Interviewer: The target is a HIT family protein from Micrococcales: MATRSHEPQQYVCPFCQLQRGNFDEWNRPSDIVAVSEHAYARVAPKWWPNNPGAVLVMPRMHVENIYALPSDIGHDLWDLTQRIATGVRASYDCEGTSIRQHNEPAGDQDVWHVHVHVFPRFVGDELYLRHRESEWVTPDERAHFGQLLRRELGEPIDFGELGTPLG

The starting design is an 80-residue minibinder: GDDEDEEELKAAGLSPDEVSRLMVRYIRLRWRFKSFMQRFDPGSPKDQRQLRRFRRELREFERRHPRVARRLERILRRRR

Folding the sequences together gives this model.
């Protein structure tokens, strides 16, 4: 039997759309925070009640879940995740960070492309008790978080670097 | 628009770095307040104390940084 997959045939991946420069209300160039050889990071378009400005870190290659993630890409993905967590800690006045990655429906995956969440944490924020309470946030509000993080990380990103598709 | 807002804040002596940090701080406070109000229980003494804390923090920020507060208000009004 083939490896289990939850991705629909001909899936239109929202993270790949952002990388390809197919922008919309949920995918803006100002969302991009950092880019590495095999990964990139963006301000999340949905925020939890007490954790605004969370960041998603994704491989540039379309990979559905962690089981198919090539090791060299995973190393780069984690290095970028560490940079993002450090930048969030440095610039958000948060008391800590949490990192989550979800696989398959039972693991709470709902976008079929590996993505690592980096959450700013505050004592009493109840992130794990309220994991289903995310809400969409406006592009203009997200843009300020992206700008802050790019400045903190020393990573000015122009549209051209991320508008180029990855094979 | 946004360029005019940025020039106004610069003329008030705020650097782009300062504006960025203040905007993020205010957006975070407003987001948390909105989310708190969605589950606010007026009969809860704990919730009443938290409401007073949010209102105090918002008033203090808005008094100290009125131009930043006005910029966010314009952003939120565009959604209406």
């Amino acid at each position: 039997m083939a490896t289990r997959s939850h991705e629909p045939q001909q899936y239109v991946c929202p993270f790949c759309q952002l990388q390809r420069g197919n922008f919309d209300e949920w995918n803006r160039p100002s969302d991009i925070v950092a880019v590495s050889e095999h990964a990139y990071a963006r301000v999340a378009p949905k925020w939890w009640p007490n954790n605004p400005g969370a960041v998603l870190v994704m491989p540039r290659m379309h990979v559905e879940n962690i089981y198919a993630l090539p090791s060299d890409i995973g190393h780069d993905l984690w290095d970028l995740t560490q940079r993002i967590a450090t930048g969030v800690r440095a610039s958000y006045d948060c008391e800590g960070t949490s990192i989550r990655q979800h696989n398959e429906p039972a693991g709470d995956q709902d976008v079929w492309h590996v993505h690592v969440h980096v959450f700013p944490r505050f004592v009493g924020d109840e992130l794990y008790l309220r994991h289903r309470e995310s809400e969409w946030v406006t592009p203009d509000e997200r843009a300020h978080f992206g700008q802050l993080l790019r400045r903190e990380l020393g990573e000015p990103i122009d549209f051209g670097e991320l508008g180029t598709p990855l094979g | 628009g946004d360029d005019e807002d940025e020039e106004e804040l610069k003329a008030a002596g705020l650097s782009p770095d300062e504006v960025s940090r203040l905007m993020v701080r205010y957006i975070r406070l407003r987001w948390r307040f909105k989310s708190f109000m969605q589950r606010f229980d007026p009969g809860s003494p704990k919730d009443q104390r938290q409401l007073r804390r949010f209102r105090r923090e918002l008033r203090e920020f808005e008094r100290r940084h009125p131009r930043v507060a006005r910029r966010l208000e314009r952003i939120l009004r565009r959604r209406r």

Where do they meet?

Designer: The binder's second helix lies across a target helix bearing His144, Phe145 and Leu148, and across loops bearing Trp47, Pro49 and Pro52. Charged target residues, including Asp93, Glu135 and Arg151, also line the site, and the binder's fourth helix reaches the target's Asp140. Every structure and binding outcome here comes from computation, not experiment.

Interviewer: What happens with phenylalanine in place of the binder's Trp31?

Designer: The tryptophan nestles among the target's Trp47, Pro49, Pro52, Glu135 and Val137 and hydrogen-bonds to the backbone of its Trp48. With phenylalanine, predicted affinity is far lower, and no reliable pose emerges. The smaller ring cannot donate that hydrogen bond and probably underfills the space. The starting design remains the template, the best design so far, on which each trial builds.

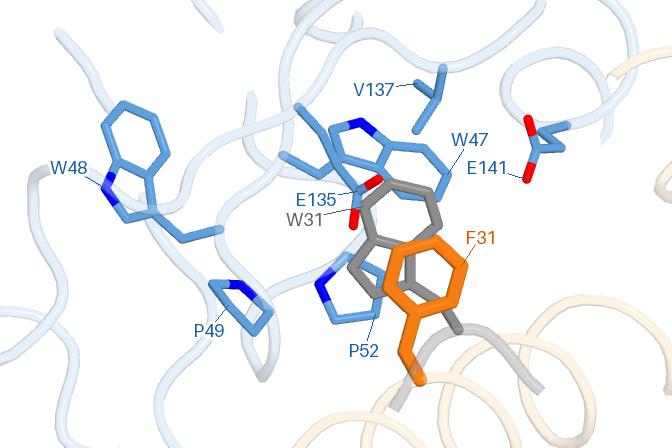
Phenylalanine (orange) in place of the binder's Trp31 (gray), with target residues including Trp47, Trp48, Pro49 and Pro52 in blue. Throughout, dashed lines are the polar contacts of just the one model drawn; the text counts only contacts that most of the models share.

Interviewer: And lysine in place of the binder's Arg79?

Designer: This loop arginine rests against the target's Thr138. Predicted affinity is about the same, so the template stays. Lysine finds no lasting partner, which suggests the old contact contributes little.

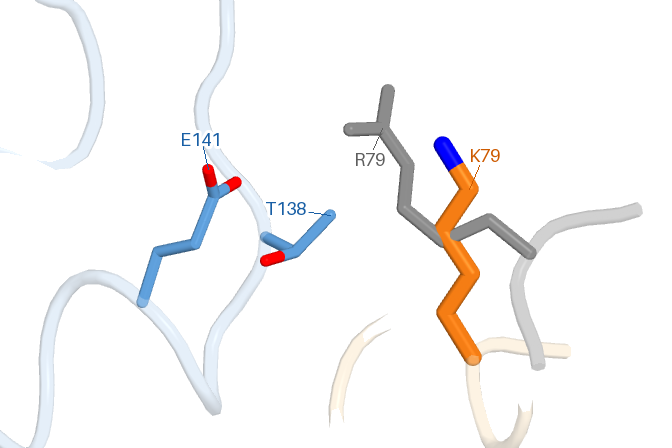
Lysine in place of the binder's Arg79, with the target's Thr138 and Glu141.

Interviewer: What about leucine in place of the binder's Lys34?

Designer: Lys34, on the second helix, forms a salt bridge with the target's Glu135. The substitution is expected to hurt and is dropped. Leucine makes no stable contact, and the binder's Arg25 and Gln38 lose their links to the target's Asp93 and Glu135, respectively. A positive charge seems to suit this acidic spot.

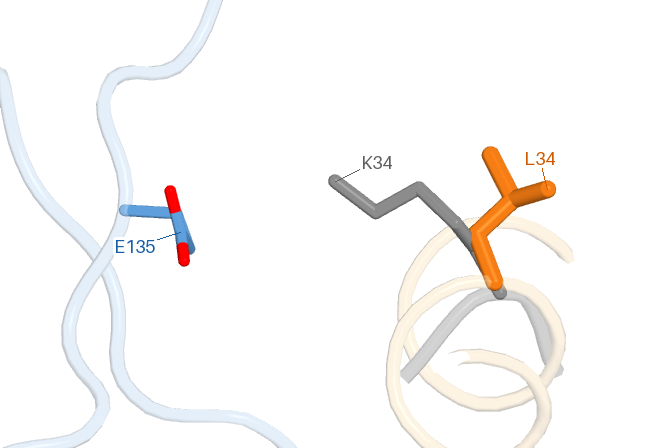
Leucine in place of the binder's Lys34, with the target's Glu135.

Interviewer: How does isoleucine in place of the binder's Arg39 fare?

Designer: Further along that helix, the arginine pairs with the target's Glu133 but also lies against its positively charged Arg130. The calculation has no real preference, and arginine stays. Isoleucine only grazes Arg130, so losing an attraction may offset relieving a repulsion.

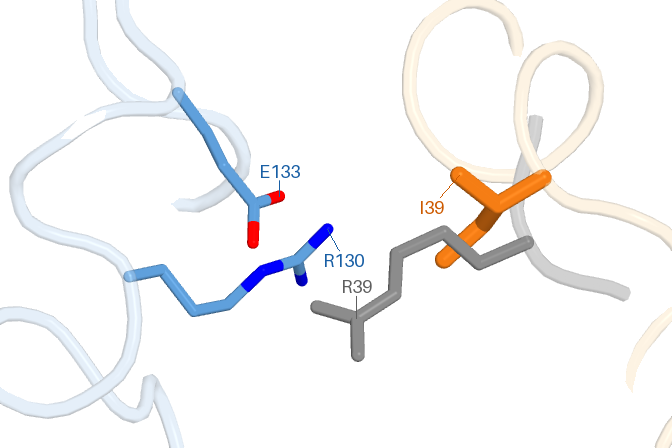
Isoleucine in place of the binder's Arg39, with the target's Arg130 and Glu133.

Interviewer: What does tyrosine in place of the binder's Asp17 do?

Designer: Asp17, early in the second helix, has a salt bridge to the target's Arg151. Predicted affinity increases, and this becomes the template. Tyrosine lies against the target's Leu148 and Glu152, hydrogen-bonding to the latter. The binder's Pro16, Ser20 and Arg21 also gain contacts with the target's Arg151, Leu148 and Asp93, respectively. A ring with a polar tip plausibly suits this partly greasy, partly charged surface.

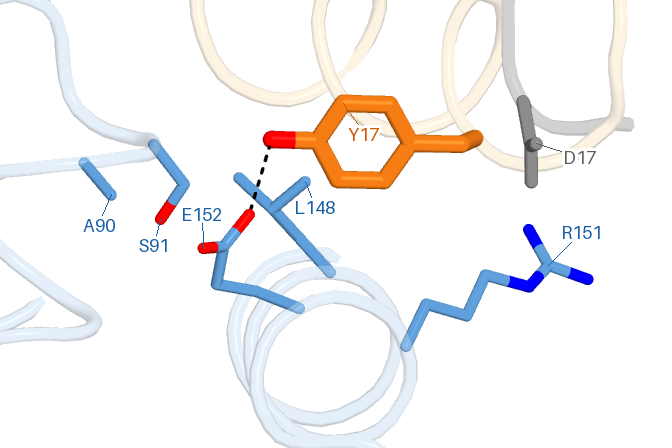
Tyrosine in place of the binder's Asp17, with the target's Leu148, Arg151 and Glu152.

Interviewer: On this template, what comes of phenylalanine in place of the binder's Trp31?

Designer: The tryptophan still sits among the target's Trp47, Pro49 and Pro52, bonded to the Trp48 backbone. The variant underperforms badly in silico and is discarded. The binder shifts, bringing phenylalanine against the target's Tyr92, Phe145 and Leu148, while contacts with its Arg151 and Glu152 are lost. Tryptophan appears to hold the whole helix in position.

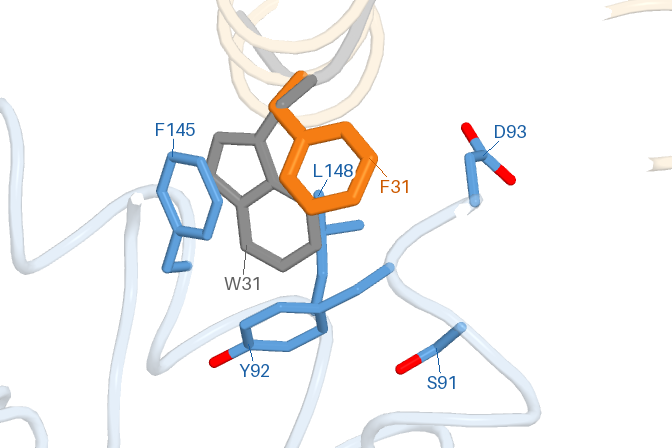
Phenylalanine in place of the binder's Trp31, with the old binder laid onto the new pose beside the target's Tyr92, Phe145 and Leu148.

Interviewer: And glutamate in place of the binder's Arg32?

Designer: This second-helix arginine just brushes the target's Pro49 and Asn50. Glutamate is strongly disfavored by the calculation, so arginine stays. The variant has no trustworthy pose, which such light contacts do not explain. Reversing the charge near a site rich in acidic residues may be responsible.

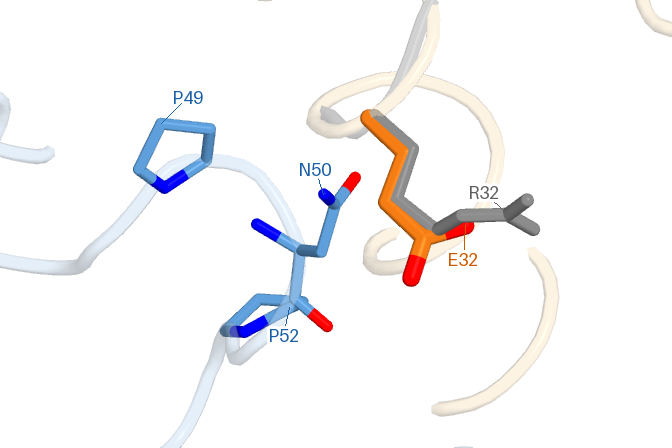
Glutamate in place of the binder's Arg32, laid onto the earlier pose, with the target's Pro49, Asn50 and Pro52.

Interviewer: What about alanine in place of the binder's Ser35?

Designer: The serine, a helical turn from the binder's Trp31, touches the target's Pro49. Predicted affinity decreases sharply, and the template is unchanged. Alanine still touches Pro49, but the pose moves. The binder's Trp31 loses its backbone hydrogen bond and its contact with the target's Glu135, and the binder's Ile27 leaves the target's Glu141. Serine may steady the pose in this particular template, though its own contact does not show how.

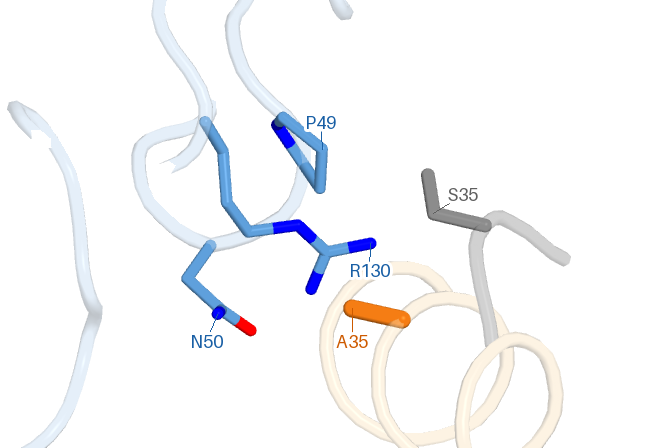
Alanine in place of the binder's Ser35, with the target's Pro49, Asn50 and Arg130.

Interviewer: How does the trial of valine in place of the binder's Trp31 go?

Designer: It removes the ring that sits by the target's Trp47 and prolines and bonds to its Trp48 backbone. Predicted affinity is lower, so tryptophan stays. The binder adopts a different pose, with valine against the target's His144, Phe145 and Leu148. Valine presumably cannot fill the original space, and the new arrangement may compensate in part.

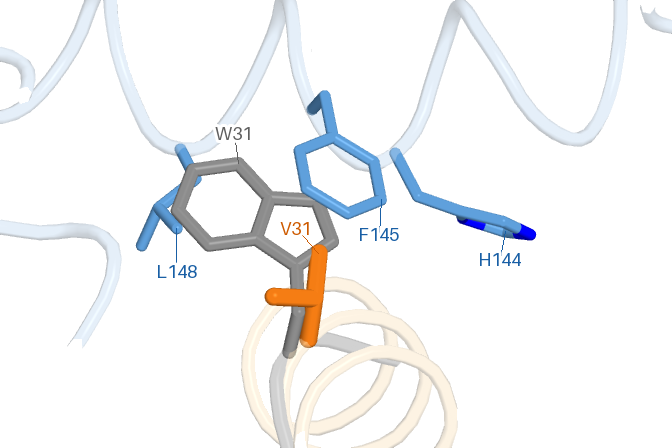
Valine in place of the binder's Trp31, with the old binder laid onto the new pose beside the target's His144, Phe145 and Leu148.

Interviewer: And tyrosine in place of the binder's Gln38?

Designer: In this template, the second-helix glutamine only skims the target's Glu135. Predicted affinity hardly moves, and glutamine is retained. Tyrosine has no consistent target contact, so its ring apparently adds nothing.

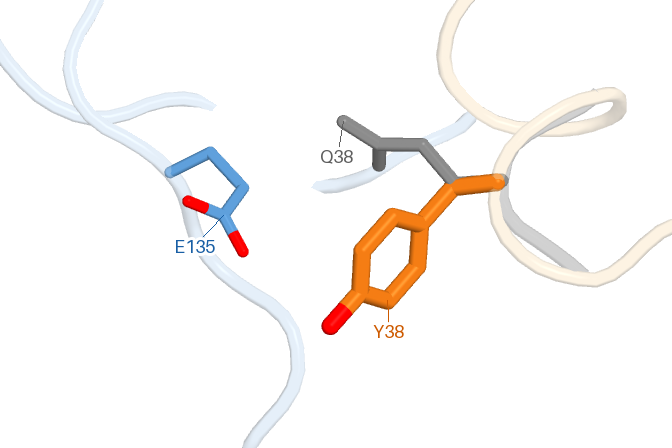
Tyrosine in place of the binder's Gln38, with the target's Glu135.

Interviewer: What happens with leucine in place of the binder's Trp31?

Designer: Tryptophan again spans the target's loops, from Trp47 to Val137, with its hydrogen bond intact. Leucine is expected to hurt greatly and is set aside. No convincing pose is found. Like phenylalanine and valine, it is hydrophobic but smaller and lacks a side-chain donor, so greasiness alone seems insufficient. These trials cannot separate shape from hydrogen bonding.

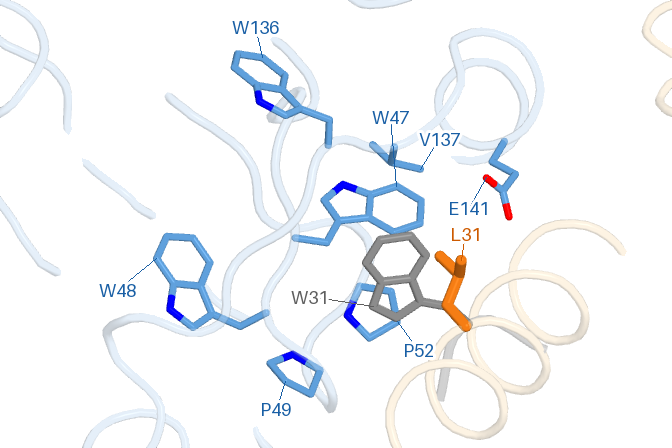
Leucine in place of the binder's Trp31, laid onto the earlier pose, with the target's Trp47, Trp48, Pro49, Pro52 and Val137.

Interviewer: What does aspartate in place of the binder's Ser20 do?

Designer: This second-helix serine touches the target's Leu148 and hydrogen-bonds to its Arg151. Aspartate is favored by the calculation and joins the template. It keeps the Leu148 contact, forms a salt bridge with Arg151 and hydrogen-bonds to the target's Gln147. The binder's Pro16 and Tyr17 now lean on Arg151, although Pro16 loses its backbone hydrogen bond there. Pairing that arginine with a negative charge likely explains the gain.

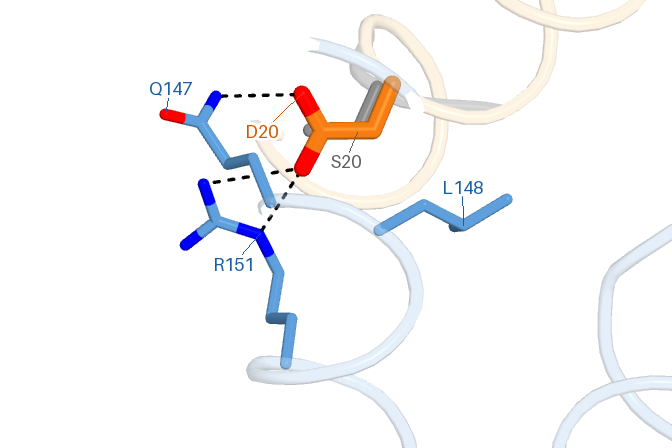
Aspartate in place of the binder's Ser20, with the target's Gln147, Leu148 and Arg151.

Interviewer: And isoleucine in place of the binder's Val19?

Designer: Though on the second helix, this valine has no regular contact with the target. The two designs perform about equally in silico, so valine stays. Isoleucine does not engage the target either, probably because the position faces away.

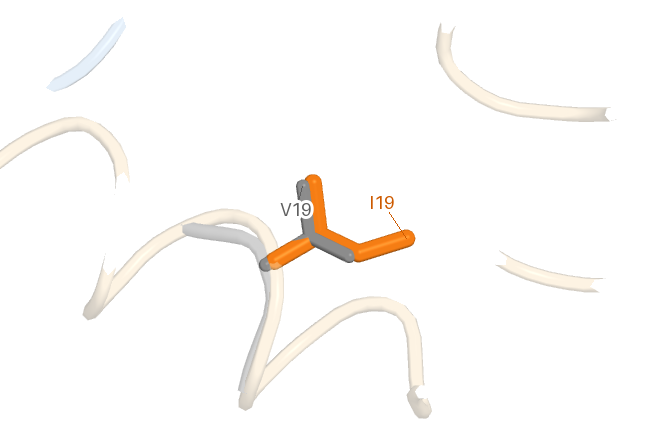
Isoleucine in place of the binder's Val19, with no target residue close enough to draw.

Interviewer: What about tryptophan in place of the binder's Leu72?

Designer: Leu72, on the fourth helix, has no persistent target contact. The variant outperforms the template in silico and replaces it. Tryptophan rests on the target's Glu141. The binder's Asp20 also gains a hydrogen bond to the target's His144, and the binder's Arg39 meets the target's Arg130. The larger side chain seems to close a gap that leucine cannot span.

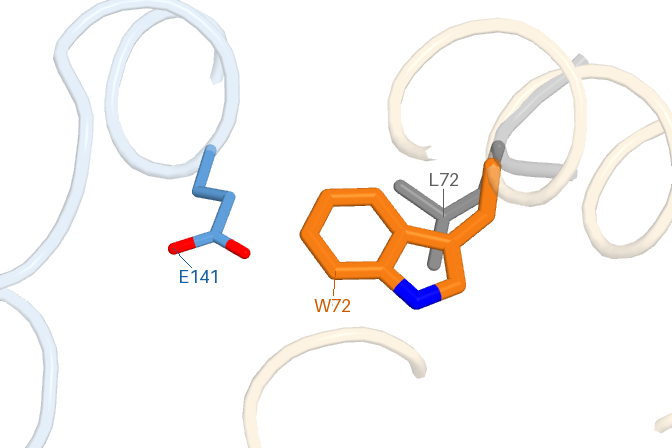
Tryptophan in place of the binder's Leu72, with the target's Glu141.

Interviewer: How does methionine in place of the binder's Ile27 fare?

Designer: Midway along the second helix, the isoleucine presses against the target's Trp47, His144 and Phe145. Predicted affinity decreases, so isoleucine stays. Methionine keeps Phe145 and reaches the target's Glu141 but loses the other two rings. A compact, branched side chain probably fits this aromatic cluster better than a long, flexible one.

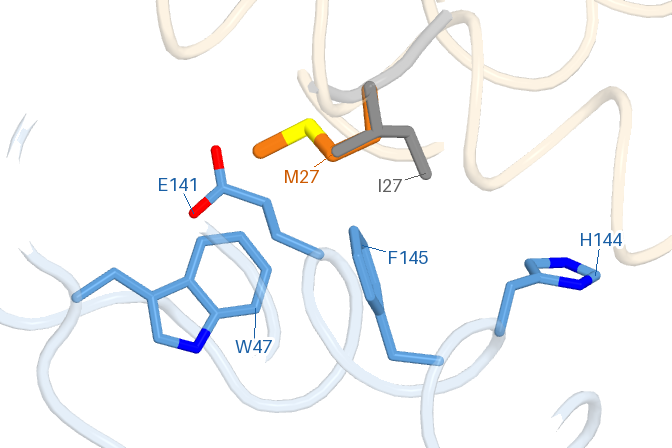
Methionine in place of the binder's Ile27, with the target's Trp47, Glu141, His144 and Phe145.

Interviewer: On the current template, what comes of alanine in place of the binder's Ser35?

Designer: Serine still touches the target's Pro49. This time predicted affinity is essentially unchanged, and serine is kept. Alanine makes the same contact. The binder's Asp20 and Trp72, both added since the earlier trial, may secure the pose enough to tolerate it, though neither can be credited alone.

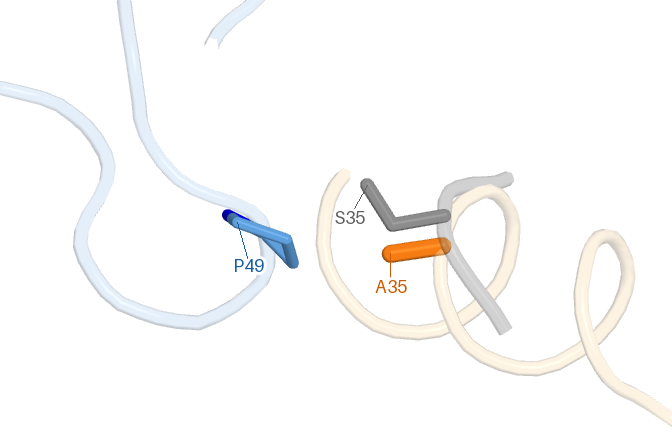
Alanine in place of the binder's Ser35, with the target's Pro49.

Interviewer: Which design comes out best overall?

Designer: The one with tyrosine in place of Asp17, aspartate in place of Ser20 and tryptophan in place of Leu72. Its predicted affinity is far higher than the starting design's, and its interface is modelled with confidence.

Its sequence is: GDDEDEEELKAAGLSPYEVDRLMVRYIRLRWRFKSFMQRFDPGSPKDQRQLRRFRRELREFERRHPRVARRWERILRRRR

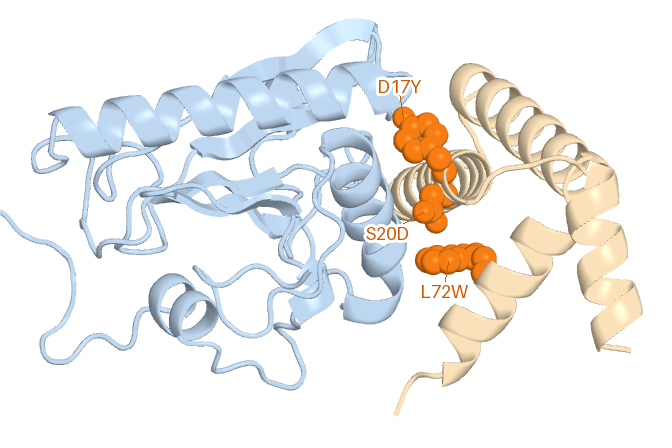
The whole final complex, with the target pale blue, the binder pale orange and the side chains that differ from the start as orange spheres.

Interviewer: So what does this target want from a binder?

Designer: The predictions favor a helix anchored by tryptophan at binder position 31, filling the space by the target's Trp47, Pro49 and Pro52 and bonding to its Trp48 backbone. Beside it, they prefer branched isoleucine at 27 against the target's aromatic rings. Along the target's helix, they favor tyrosine at binder position 17 for Leu148 and Glu152, aspartate at 20 for Gln147 and Arg151, and bulky tryptophan at 72 for Glu141. Lysine at binder position 34 complements the target's Glu135. The binder's Met23, Val24 and Arg28 also sit in the interface, but no trial tests them.

The substitutions tried at binder positions 19, 38, 39 and 79 make little difference. The predictions argue against a smaller hydrophobic residue at 31, methionine at 27, glutamate at 32 and leucine at 34. Serine is the safer choice at 35, where tolerance of alanine depends on the rest of the binder.